User: How does this minibinder sit on diadenosine tetraphosphate hydrolase from Cytobacillus horneckiae?

Target: MRIIFENENWILSYGPINSQIAGYLYLEPKRHVEYWTELNDVELTAMGPIIKQVEAMLKDRLNIDRLYVVTISEAVRHLHLHLIPREEGGNVKGLPLIERALNPQERTTDSNTEAVNQLIQQLTLYMTKA

Starting design: MSLELREFFAEQPERLRRLEFDSLERLERFVSDASQPADVRLEPIEGPDSYRVVARVKGVERVFVARKRNGKFVFEAV

Predicted complex (target, then binder):
Amino acid sequence: MRIIFENENWILSYGPINSQIAGYLYLEPKRHVEYWTELNDVELTAMGPIIKQVEAMLKDRLNIDRLYVVTISEAVRHLHLHLIPREEGGNVKGLPLIERALNPQERTTDSNTEAVNQLIQQLTLYMTKA
Amino acid sequence: MSLELREFFAEQPERLRRLEFDSLERLERFVSDASQPADVRLEPIEGPDSYRVVARVKGVERVFVARKRNGKFVFEAV
């Protein structure tokens, strides 16, 4: 299972493994909506604190410098946020990093899946303590 | 089928099972949007407010069931 955290309104899940971007996550509402304008006030109010917790978690566990937040929902028309960590001192940043995240190449093996599962467990533990 | 659609229906079905649809119209819209040009379809099945959703991913059909629970449609484990 790649779900890291959920509450009444939101789901935080691990993104595509083949991006090879450690800590790349999706944040999405449980209620199917396509547009920002369809979110209700409770959903909107609950979103910000989760993004803040995610950045803190990623800074603590993965030594990131920036968290990019991107909403592009063309193929899957369920509203979702791409939470894309930019590693401290990383060679790839900005738009090239976002493109890598959204257009990953197939490079994943079963051993990569096991490493990702261990990371998911660590992040899940963090989110339950916060 | 795009990589993002494949990810949603094939690689991370647990995300799909967490979605809630306020009405049949919302579920139908979601399936219709994902089915261009016909990779995903919805058909009624036996039982109240119960539907089969069939997604073709990498040439393989995957079957999901959506049922109304507590006033909202949700995908069930198959």
């Amino acid at each position: 299972m790649r779900i890291i955290f959920e509450n009444e309104n939101w789901i935080l899940s691990y993104g595509p493994i083949n991006s090879q971007i450690a800590g790349y996550l999706y944040l999405e509402p449980k209620r199917h909506v396509e547009y920002w304008t369809e979110l209700n006030d409770v959903e909107l109010t609950a979103m910000g604190p989760i993004i803040k917790q995610v950045e803190a978690m990623l800074k603590d566990r993965l030594n990131i410098d920036r968290l990019y937040v991107v909403t592009i929902s063309e193929a899957v028309r369920h509203l979702h946020l791409h939470l894309i960590p930019r590693e401290e001192g990383g060679n790839v940043k900005g738009l090239p990093l976002i493109e890598r995240a959204l257009n990953p190449q197939e490079r994943t093996t079963d051993s990569n899946t096991e490493a990702v599962n261990q990371l998911i467990q660590q992040l899940t533990l963090y989110m339950t303590k916060a | 089928m795009s990589l993002e659609l494949r990810e949603f229906f094939a690689e991370q079905p647990e995300r799909l099972r967490r979605l809630e649809f306020d009405s049949l119209e919302r579920l139908e819209r979601f399936v219709s949007d994902a089915s261009q040009p016909a990779d995903v379809r919805l058909e009624p099945i036996e039982g109240p407010d119960s539907y089969r959703v069939v997604a073709r991913v990498k040439g393989v059909e995957r079957v999901f069931v959506a049922r109304k629970r507590n006033g909202k449609f949700v995908f069930e484990a198959v």

Expert: Helix 1 lies against the target's A75 and V76 and reaches its R2. Helix 2 crosses the strands bearing the target's I11, Y26 and E28. The next loop runs along the target's K30 to H32, and helix 3 meets its H32, E34 and R77. All structures and outcomes here are computed, not measured.

User: What does E20D do in the loop after helix 2?

Expert: The design ranks lower, so the start remains the incumbent. Like glutamate, aspartate hydrogen-bonds through its backbone to the target's K30 and H32. However, the pose shifts, and the binder's Q12 loses the target's R2 and Y14. The local contacts don't explain why.

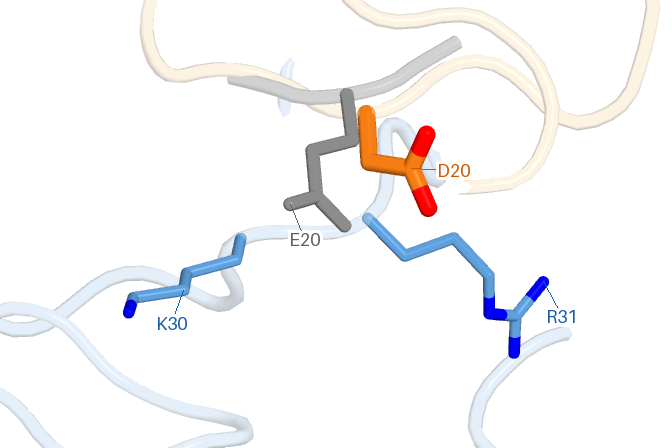
E20D beside target K30 and R31, with the old side chain gray, the new one orange and target residues blue. In every panel, a dashed line is a polar contact in that particular model; the discussion ignores those that don't recur across predictions.

User: And R26K, in helix 3?

Expert: It ranks about level and is not kept. Lysine retains the salt bridge to the target's E38 and the contact with H32, but loses arginine's hydrogen bond to the H32 backbone. That bond appears dispensable.

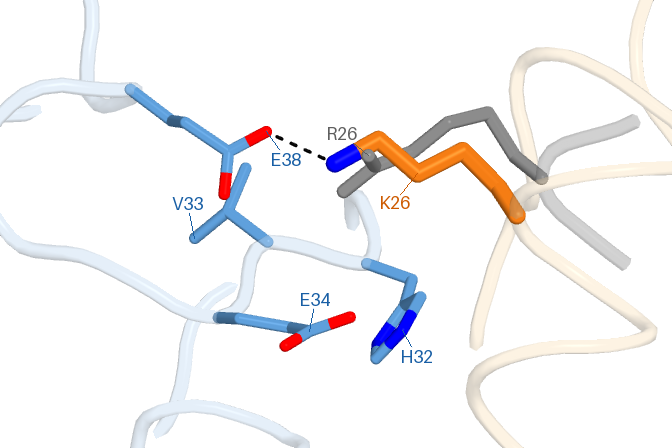
R26K with target H32, V33, E34 and E38.

User: How about E4Q, in helix 1?

Expert: The ranking is essentially unchanged, and the incumbent stays. Glutamate rests on the target's V76 and hydrogen-bonds to H80, while glutamine only grazes A75 and V76. Those glutamate contacts seem to add little.

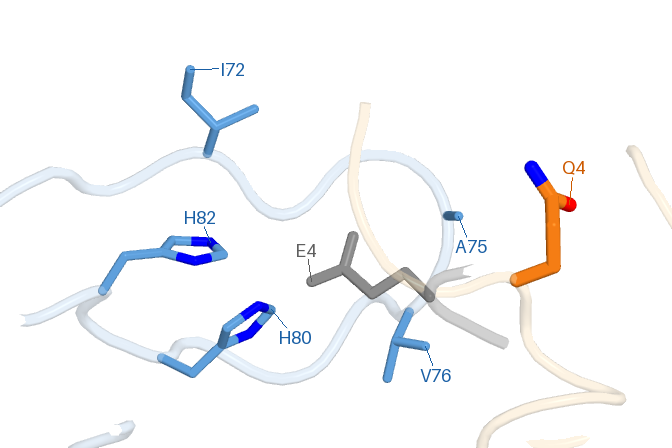
E4Q with target A75, V76, H80 and H82.

User: What happens with D33S, in helix 3?

Expert: This design is expected to be a stronger binder and becomes the incumbent. Aspartate puts a negative charge near the target's E34. Neutral serine still touches the target's R77, so the gain probably comes from relieving repulsion.

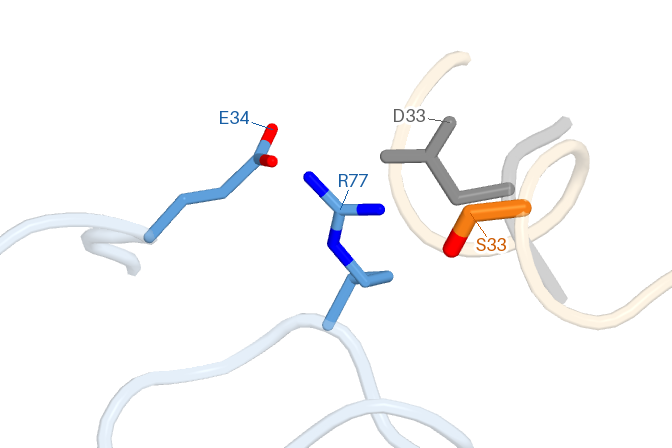
D33S with target E34 and R77.

User: What about R15F, in helix 2?

Expert: It ranks far lower. Arginine lies across the target's S13 and Y26 and forms a salt bridge with E28. Phenylalanine touches I11 and E28 but cannot pair with the charge, a likely cause of the drop. The pose also shifts, and the binder's E7 loses its target contacts.

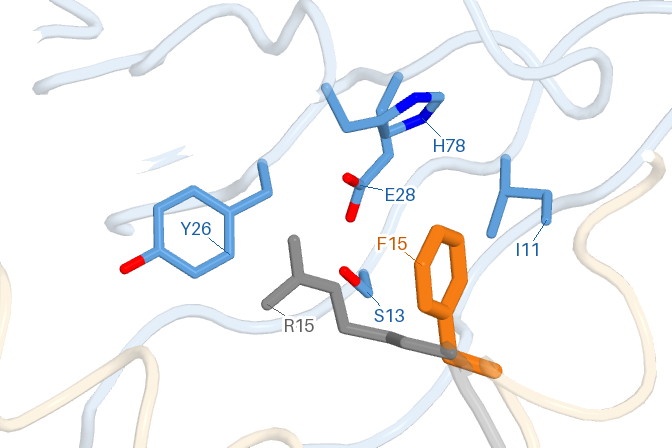
R15F with target I11, S13, Y26 and E28.

User: How does E20G fare?

Expert: A much weaker binder is expected, with no reliable placement on the target. Glutamate had backbone bonds to the target's K30 and H32, plus contact with K30. Glycine could in principle make those bonds, but its flexibility may loosen the loop. Since aspartate also falls short, glutamate's length may matter too.

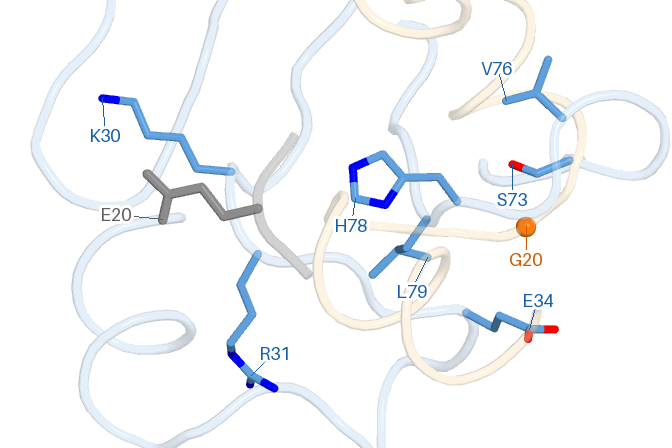
E20G laid onto the earlier design's pose, with target K30, R31 and H78.

User: And L19D, next door?

Expert: The design ranks far lower, and its binding position is uncertain. Leucine sits against the target's H78. Aspartate replaces that hydrophobic surface with a charge, which is probably costly to shield from water.

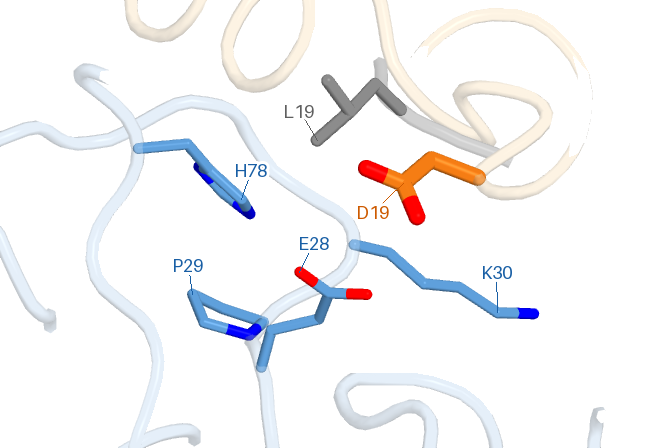
L19D laid onto the earlier design's pose, with target E28, P29, K30 and H78.

User: What does L5S do in helix 1?

Expert: It is expected to bind much more weakly. Leucine nestles against the target's A75, which small, polar serine hardly reaches. The salt bridge from the binder's E7 to the target's R2 also disappears, suggesting that leucine helps seat the helix.

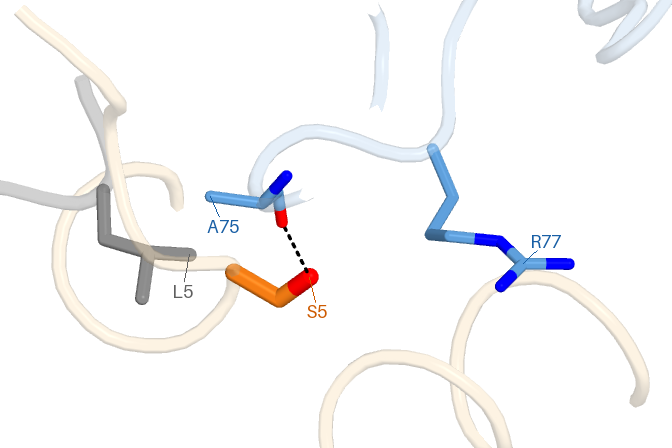
L5S with target A75 and R77, the old binder laid onto the new pose.

User: What about E7D, on the same helix?

Expert: This one ranks lower. Glutamate forms a salt bridge with the target's R2 and leans on P16, whereas aspartate only brushes P16 and Y26. The charge is the same, but one carbon less apparently leaves it out of reach.

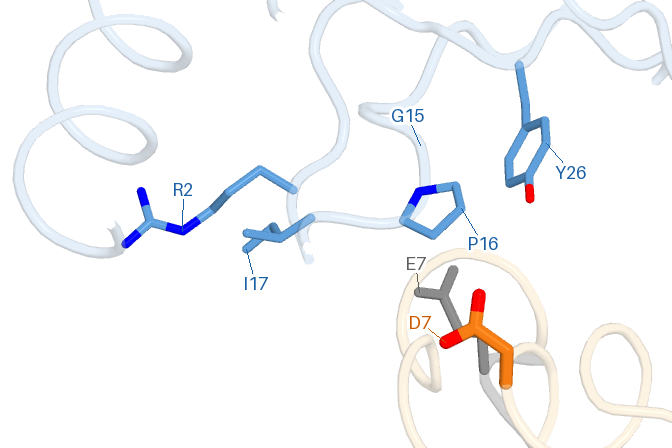
E7D with target R2, P16 and Y26.

User: How does F30T do in helix 3?

Expert: It ranks far lower, and no dependable pose emerges. The phenylalanine ring fits among the target's H32, V76, R77 and H78. Threonine is probably too small and polar to fill that space.

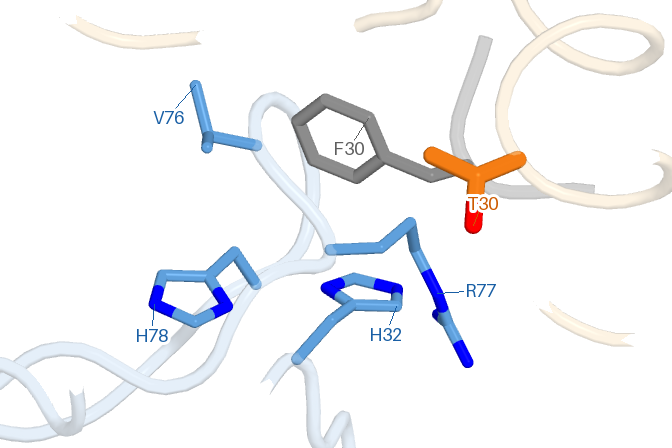
F30T with target H32, V76, R77 and H78.

User: And F8Y, in helix 1?

Expert: It ranks higher and becomes the incumbent, with D33S carried along. The ring still rests on the target's V76, and tyrosine now also touches and hydrogen-bonds to E28. Its hydroxyl plausibly explains the gain, though contacts elsewhere rearrange too, including a new bond from the binder's S33 to the target's R77 backbone.

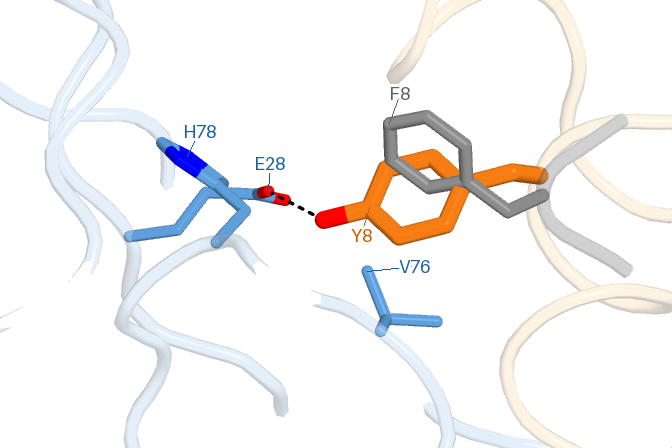
F8Y with target E28, V76 and H78.

User: What does R15F do with Y8 in place?

Expert: Again, a much weaker binder is expected. Phenylalanine meets the target's M1, I11 and E28, but gives up S13, Y26 and the E28 salt bridge. The binder's Y8 apparently cannot substitute for arginine as a partner to that acid.

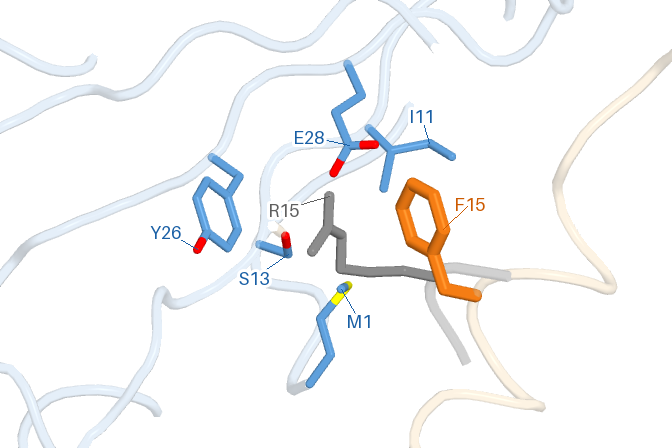
R15F with target M1, I11, S13, Y26 and E28.

User: How about D22N, in the loop before helix 3?

Expert: The design ranks higher and takes over as the incumbent. Aspartate touches the target's R31, although their starting salt bridge is already absent by this stage. Asparagine scarcely meets R31, so the contacts don't account for the gain.

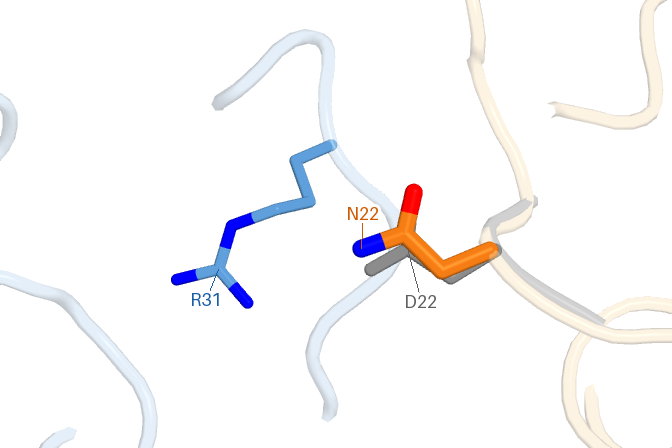
D22N with target R31.

User: What happens with Q12N, in the loop after helix 1?

Expert: It ranks far lower. Both amides touch the target's R2, but only the longer glutamine hydrogen-bonds to the target's Y14 backbone. Lost reach may contribute, yet that bond also disappears with E4Q and D33S without harm, so it is unlikely to be the whole explanation.

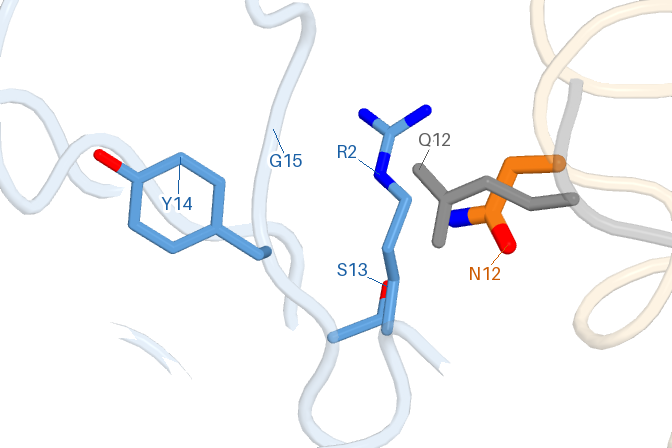
Q12N with target R2, S13, Y14 and G15.

User: And F30L?

Expert: This is expected to be a weaker binder. Leucine keeps the target's H32 and V76 but loses H78, and contacts around the binder's E4 rearrange. Together with threonine, it suggests that the site prefers a broad aromatic ring to smaller side chains.

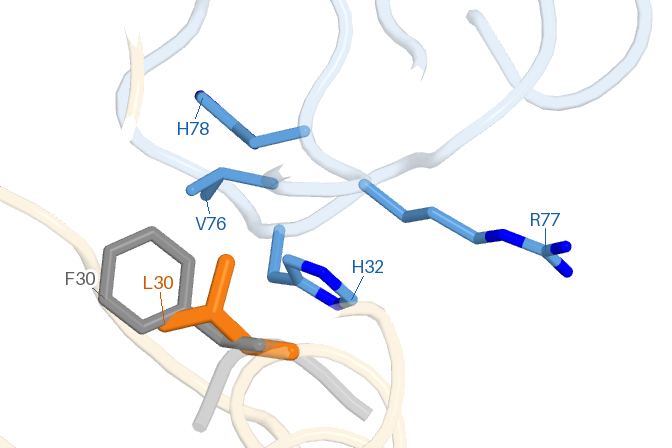
F30L with target H32, V76, R77 and H78.

User: What about L5N?

Expert: It ranks lower, so the incumbent stays. Here leucine lies against the target's V76, which asparagine only skims. As with serine, a polar side chain seems a poor match for this nonpolar patch.

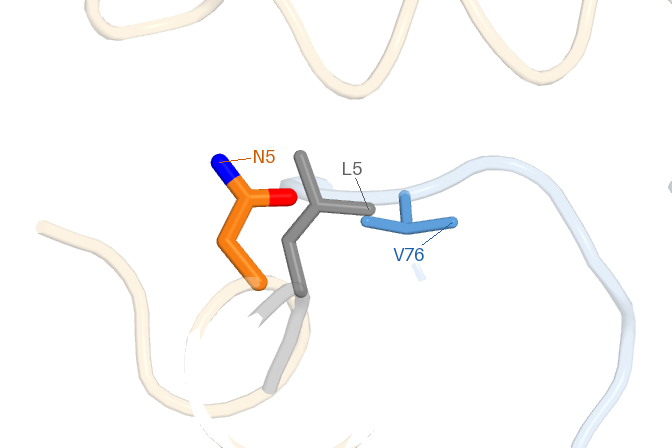
L5N with target V76.

User: Which design comes out best overall?

Expert: The one carrying F8Y+D22N+D33S, which ranks far higher than the start and has a confidently predicted interface.

Final design: MSLELREYFAEQPERLRRLEFNSLERLERFVSSASQPADVRLEPIEGPDSYRVVARVKGVERVFVARKRNGKFVFEAV

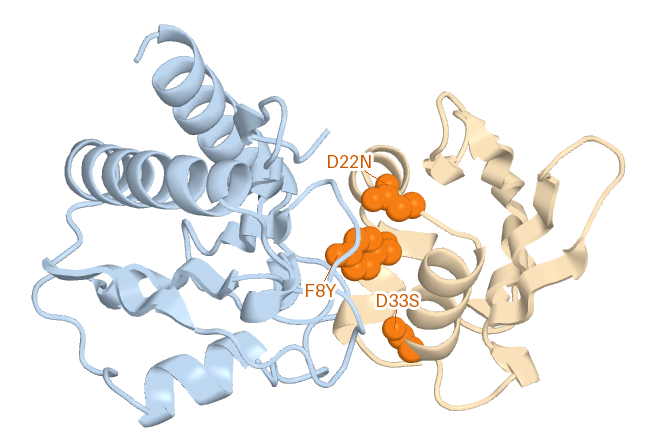
The whole final complex, with the target pale blue, the binder pale orange and side chains that differ from the start as orange spheres.

User: So what does this target want from a binder?

Expert: The predictions favor hydrophobic cover for the target's A75 to H78 loop, supplied by the binder's L5, L19 and aromatic F30. They favor partners for the target's E28: arginine at binder position 15 and tyrosine at 8. Longer polar side chains do better than their shorter relatives at binder E7, which reaches the target's R2, at Q12, near the target's Y14, and at E20, whose backbone pairs with the target's K30 and H32.

Neutral serine is preferred to aspartate at binder position 33, near the target's E34, and asparagine is preferred at 22 for unclear reasons. Position 4 tolerates glutamine, and 26 tolerates lysine. The predictions argue against polar replacements at 5, aspartate at 19, smaller side chains at 30, phenylalanine at 15 and glycine at 20.